Substitutions in a minibinder against a Virilizer N-terminal domain-containing protein

A phenylalanine on a loop, next to an arginine, was the most distinctive residue of this site on the target, a Virilizer N-terminal domain-containing protein from Pentapetalae. Nearby strands offered a mixture of hydrophobic and charged side chains.

Target sequence: MGRPEPCVLFAQTFAHPNLDEYVDEVVFAEPVVVTACEFLELSASSTCQSASLVGATSPPSFALEVFVQCNGETRFRRLCQPFLYSHSSSNVLEVEAVVTNHLVVRGSYRSLSLVIYGNTAEDLGQYNIEFDDSS

The starting design, a helical minibinder of 75 residues: PSIEELEEVLEELEELLEELRESEDPEAVREKIKQKMIEYNEAGFDFEVVDYDDILLLIAIFRLRRAIREARAAQ

Backbone model:
Amino acid sequence: MGRPEPCVLFAQTFAHPNLDEYVDEVVFAEPVVVTACEFLELSASSTCQSASLVGATSPPSFALEVFVQCNGETRFRRLCQPFLYSHSSSNVLEVEAVVTNHLVVRGSYRSLSLVIYGNTAEDLGQYNIEFDDSS
Amino acid sequence: PSIEELEEVLEELEELLEELRESEDPEAVREKIKQKMIEYNEAGFDFEVVDYDDILLLIAIFRLRRAIREARAAQ
């Protein structure tokens, strides 16, 4: 039995007045399973179409960190090693599936166009997928 | 809280973040931060009273920066 196809869970541009260090938050009403983050050079270059994707990621290169708050914990955990965004490369961060309702990006940027992929709780119930099997 | 109070608390949180990053005893600093959040809440703020690390403190700082920006824009 296969996993459900990943869907777009979030798509938005975080725009700021200047290049500086920022922390931007994504809060989901219910826990979701996150499997990838995409950082778009241009909002129109994504297969995802969203009115909230309104700008280009800037500057042309910088490091990003992604953190998630897991399963009833108050502290955030690093989702992956720092991701190096660059206009000249593929900017898809694939991660081990994680259940969260609160994701945070940190980096030195002016704007960030972010798409988050994964599965909703409804999708998971449909396929009876288990995520607590750590052995 | 007034814009001036928000800005004063922001400055204090930024100093606590530096202290947390530089301290040889970060647990002591995290306890200090937790006690400060209790004190701020007595003054009308609505911070979570938890064991803060640098990410949680950064989130609090950026939320406060946003609140100040919004308060200034509403004048």

All structures and effects described here were predicted by computer and judged at the interface, not measured.

The binder met the target mainly through its third helix, where Ile55, Leu56 and Ile59 gathered around target Phe76, Leu58 and Phe62 lay on target Val23, and Arg63 paired with target Glu25. The preceding binder loop ran past target Thr74 and Arg75. Each round made one substitution in the best design so far, called the reference.

Round 1 made F62H in the third helix, where the phenylalanine lay against target Glu21, Tyr22 and Val23. No appreciable effect on affinity was expected, and the starting design remained the reference. Histidine kept the contacts with Tyr22 and Val23 but not Glu21, which suggested that a smaller, more polar ring could cover the useful part of this strand.

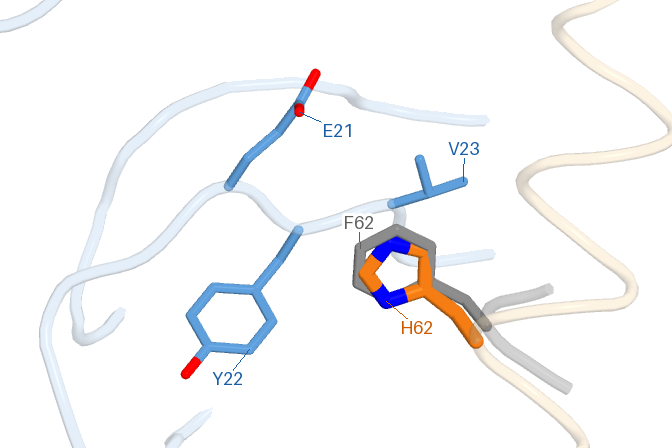
F62H beside target Glu21, Tyr22 and Val23, with the old side chain in gray, the new one in orange and target residues in blue. Only one of the repeated predictions is pictured each time, with dashes for its possible hydrogen bonds; a bond that most other predictions lack is treated as absent in the text.

Round 2 made D53G in the binder loop, where the aspartate grazed target Arg75 and Phe76. In comparison to the reference, this binder showed essentially no change in predicted affinity and was not kept. Glycine only brushed Arg75. Despite the opposite charge nearby, the aspartate had apparently contributed little.

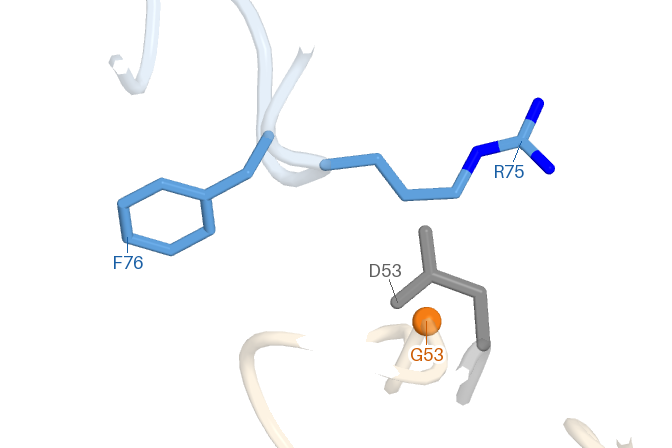
D53G with target Arg75 and Phe76.

Round 3 made L58Y, replacing a third-helix leucine that rested on target Val23. The substitution lowered predicted affinity and was dropped. Tyrosine still touched Val23, reached target Glu21 and Arg106, and hydrogen-bonded to Glu21, but binder Ile59 lost its contact with target Val104. The larger ring may have gained its contacts by disturbing the neighbouring packing.

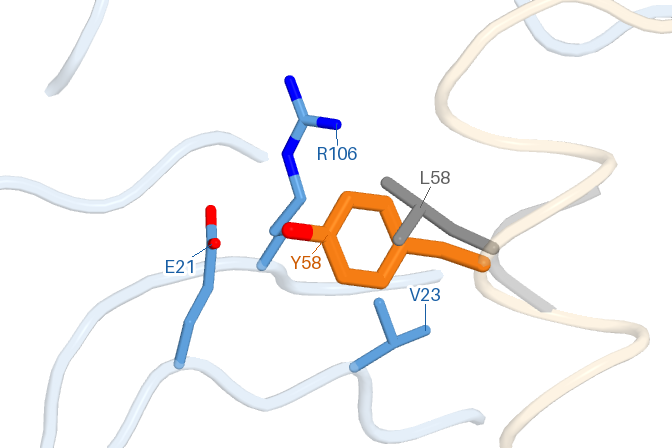
L58Y with target Glu21, Val23 and Arg106.

Round 4 made R63M at the third-helix arginine that formed a salt bridge with target Glu25. With R63M introduced, predicted affinity fell sharply, and the reference stood. The variant could not be placed reliably on the target. Methionine is long and flexible but uncharged, so loss of the salt bridge was the likely cause.

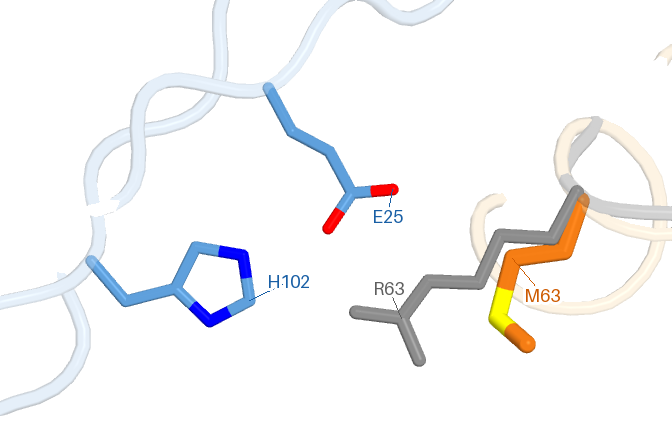
R63M laid onto the reference pose, with target Glu25 and His102.

Round 5 made L56A in the third helix, where the leucine leaned on target Phe76. The expected effect on affinity was negligible, and leucine stayed. Alanine still reached Phe76, so the useful contact probably came from atoms near the binder's backbone.

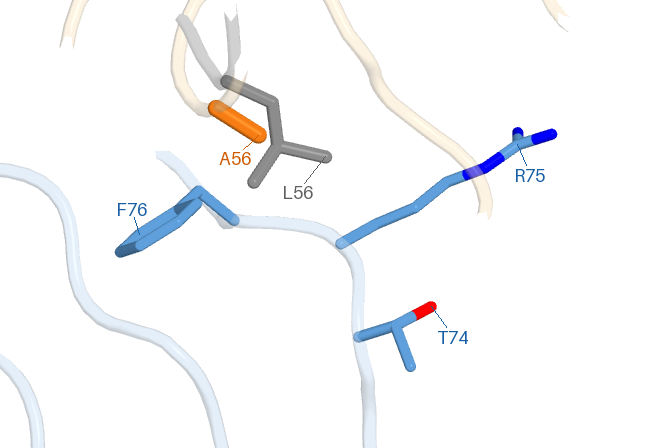
L56A with target Thr74, Arg75 and Phe76.

Round 6 made D53Y, returning to the loop aspartate that lightly touched target Arg75 and Phe76. Compared with the reference, the variant showed a loss of predicted affinity and was set aside. Tyrosine settled against Arg75, and binder Arg30 was no longer close to that like charge. Both changes looked harmless or helpful, so the contacts did not explain the loss.

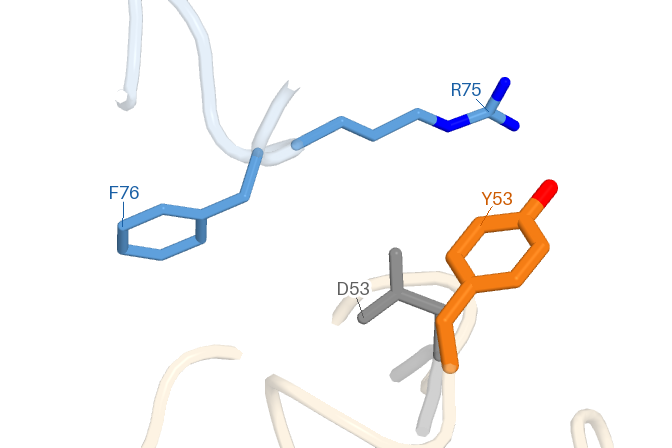
D53Y with target Arg75 and Phe76.

Round 7 made I55Y in the third helix, where the isoleucine nestled against target Phe67 and Phe76. This greatly lowered predicted affinity and was not retained. No dependable binding arrangement emerged. A long, rigid ring with a polar tip probably did not fit the space that isoleucine occupied beside the target's rings.

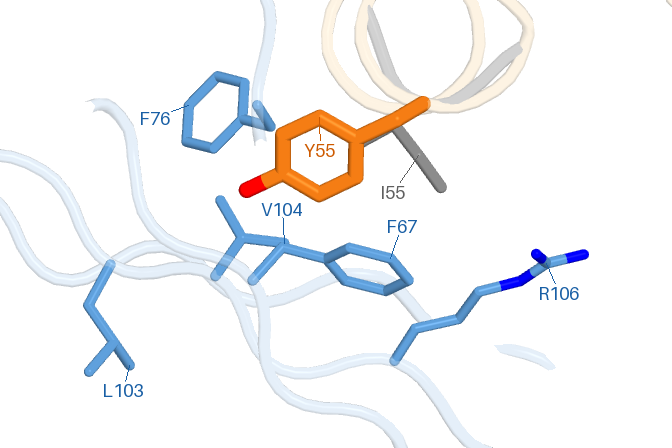
I55Y laid onto the reference pose, with target Phe67, Phe76, Leu103, Val104 and Arg106.

Round 8 made L58K at the leucine lying on target Val23. With lysine introduced, computed affinity fell steeply, so leucine was kept. The variant's position on the target was uncertain. A positive charge would plausibly be uncomfortable against valine and near target Arg106. Taken with L58Y, this pointed to a preference for a nonpolar side chain of moderate size.

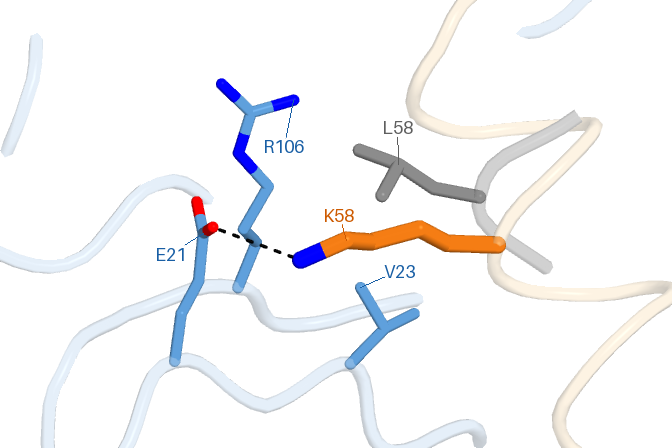
L58K with target Glu21, Val23 and Arg106.

Round 9 made I55K at the isoleucine touching target Phe67 and Phe76. The predicted effect on affinity was strongly detrimental, and the substitution was discarded. There was no trustworthy model of the complex to inspect, but burying lysine would strip water from its charge. Both replacements at this position were consistent with a snug hydrophobic site.

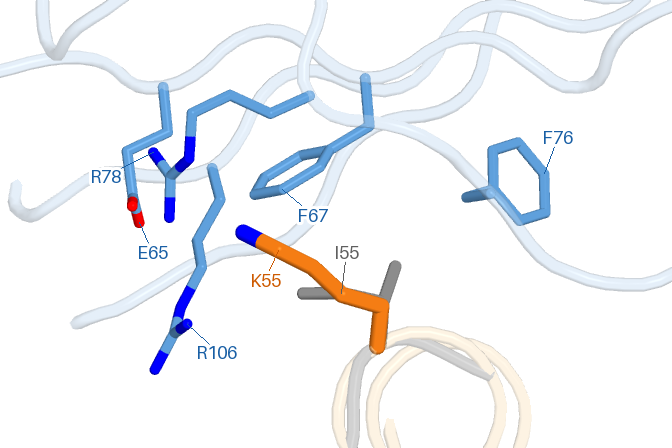
I55K laid onto the reference pose, with target Glu65, Phe67, Phe76, Arg78 and Arg106.

Round 10 made R66H farther along the third helix, where the arginine had no consistent contact with the target. Relative to the reference, the variant showed about the same modelled affinity and was not adopted. Histidine found no steady partner either, so the exchange probably left the interface much as it was.

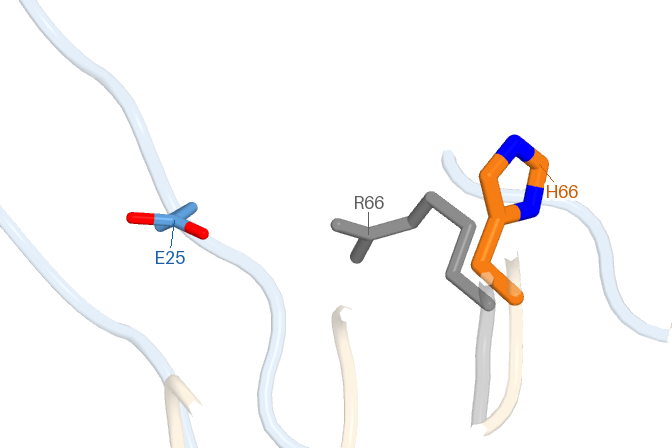
R66H with target Glu25.

Round 11 made V50A in the binder loop, where the valine sat against target Thr74. This left predicted affinity about the same, and valine stayed. Alanine only skimmed Thr74, which implied that this packing was worth little.

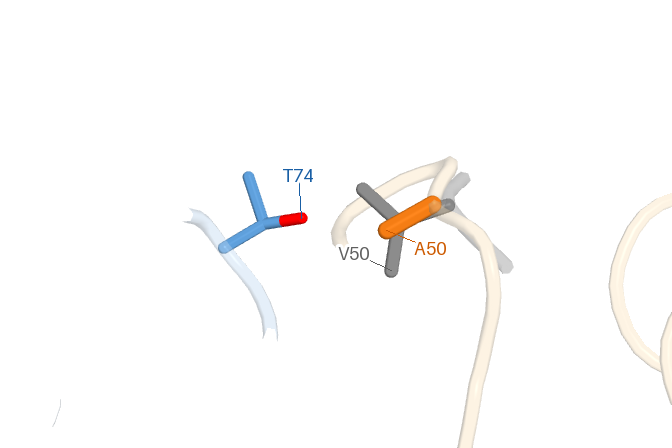
V50A with target Thr74.

Round 12 made L56F at the leucine beside target Phe76. With phenylalanine introduced, predicted affinity held steady, and the reference was unchanged. The new ring also lay against Phe76. Since alanine, leucine and phenylalanine served about equally, the position seemed to have room for bulk without rewarding it.

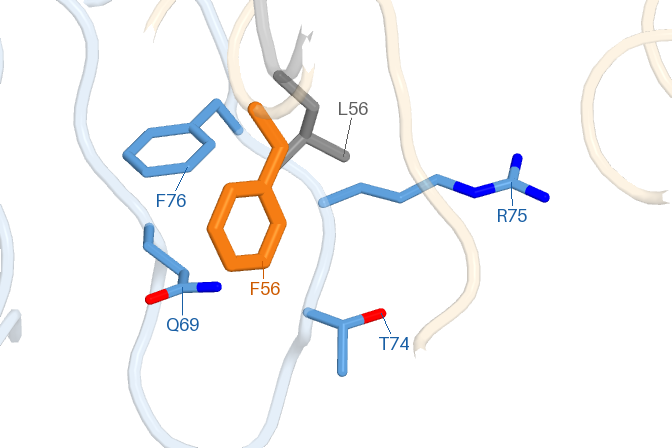
L56F with target Gln69, Thr74, Arg75 and Phe76.

Round 13 made R63L at the arginine paired with target Glu25. The expected effect on affinity was severely detrimental, and arginine was retained. As with methionine, the binder had no well-defined placement. Leucine suits a helix but cannot pair with a carboxylate, which strengthened the inference that the salt bridge mattered.

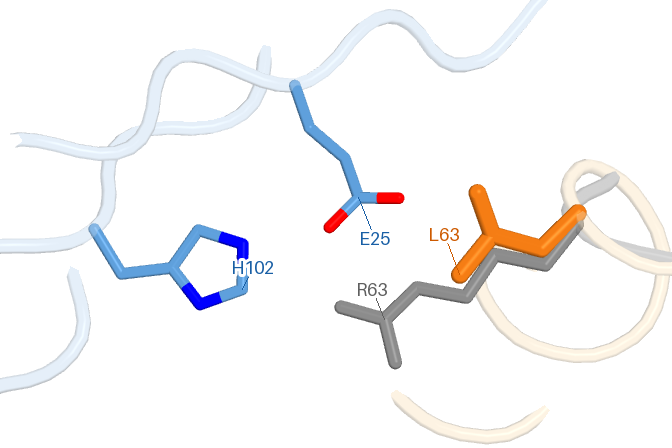
R63L laid onto the reference pose, with target Glu25 and His102.

Round 14 made R30H in the second helix, where the arginine lay near the like charge of target Arg75. Against the reference, this binder showed no real change in computed affinity and was not carried forward. Histidine formed a hydrogen bond to Arg75. Trading a repulsion for a hydrogen bond might have been expected to help, but water may have weakened both interactions.

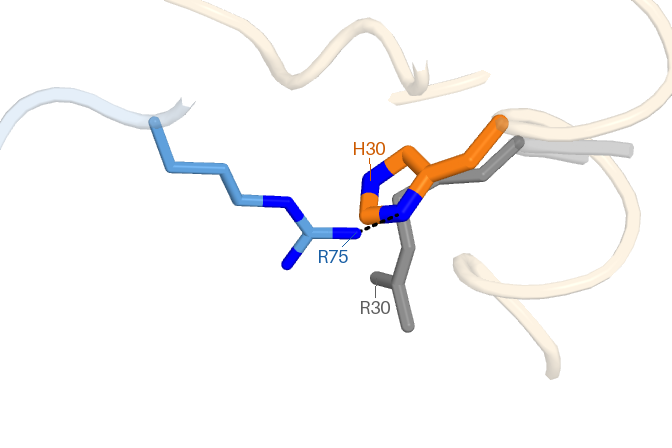
R30H with target Arg75.

Round 15 made I59V in the third helix, where the isoleucine contacted target Phe76 and Val104. The substitution raised predicted affinity, and this variant became the reference. Valine, shorter by one carbon, rested against target Glu25 instead. The contacts alone did not account for the gain, although a smaller side chain may have let the helix sit more comfortably.

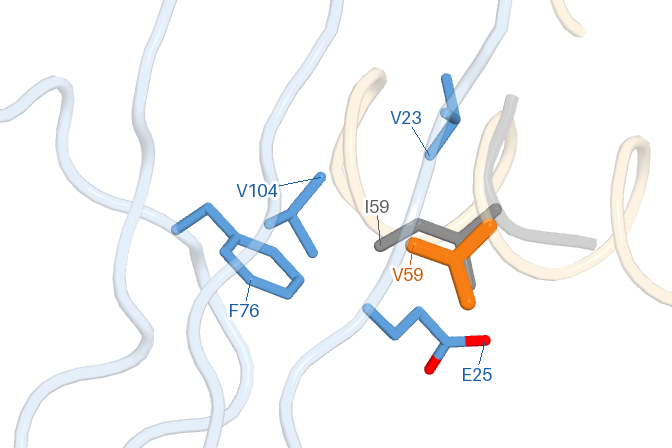
I59V with target Val23, Glu25, Phe76 and Val104.

Round 16 made R66Y in the reference now carrying Val59, in which binder Arg66 just brushed target Val23 and Asp24. With R66Y introduced, predicted affinity rose, and the substitution was kept. Tyrosine lay against target His16 and Tyr22 and hydrogen-bonded to the backbone of Val23. Elsewhere, binder Val59 gained contact with target Val104, while binder Arg69 hydrogen-bonded to target His16 and touched Pro17. The ring and hydroxyl probably secured this end of the helix. Histidine had made no such contacts, perhaps for lack of reach, though it was tested before I59V.

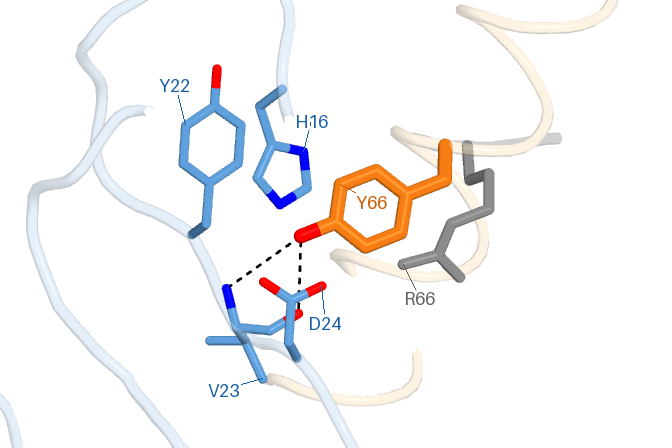
R66Y with target His16, Tyr22, Val23 and Asp24.

The best design overall carried I59V and R66Y. Its predicted binding was far better than that of the starting design, and its interface was modelled with confidence.

Final sequence: PSIEELEEVLEELEELLEELRESEDPEAVREKIKQKMIEYNEAGFDFEVVDYDDILLLVAIFRLRYAIREARAAQ

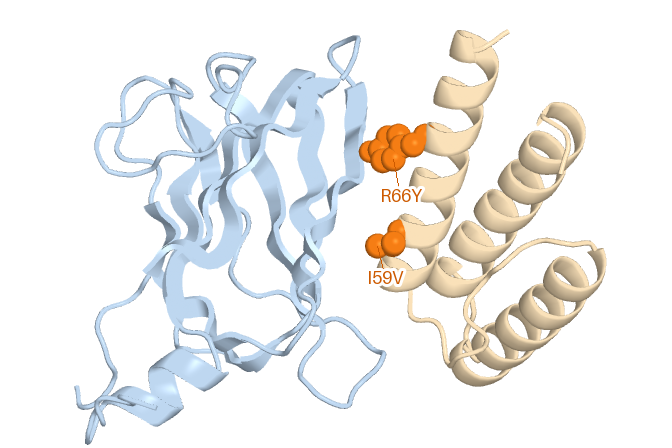
The whole final complex, with the target in pale blue, the binder in pale orange and the substituted side chains, Val59 and Tyr66, as orange spheres.

The predictions favored a binder whose third helix carried the interface. They called for a compact hydrophobic side chain such as isoleucine at position 55, against target Phe67 and Phe76, and for arginine at 63, paired with target Glu25. Leucine was preferred at 58, where it lay on target Val23 at first and on Arg106 in the final design. Valine was favored over isoleucine at 59, near target Val104. With that valine present, tyrosine was favored at 66, where it reached target His16, Tyr22 and the Val23 backbone.

Other binder positions were more permissive. Either ring tested served at 62, small and large nonpolar side chains served at 56, and His30, Ala50 and Gly53 each made little difference. The predictions argued against tyrosine or lysine at 55 and 58, a neutral hydrophobic residue at 63, and tyrosine at 53. Added contacts alone, as Tyr58 showed, did not ensure stronger predicted binding.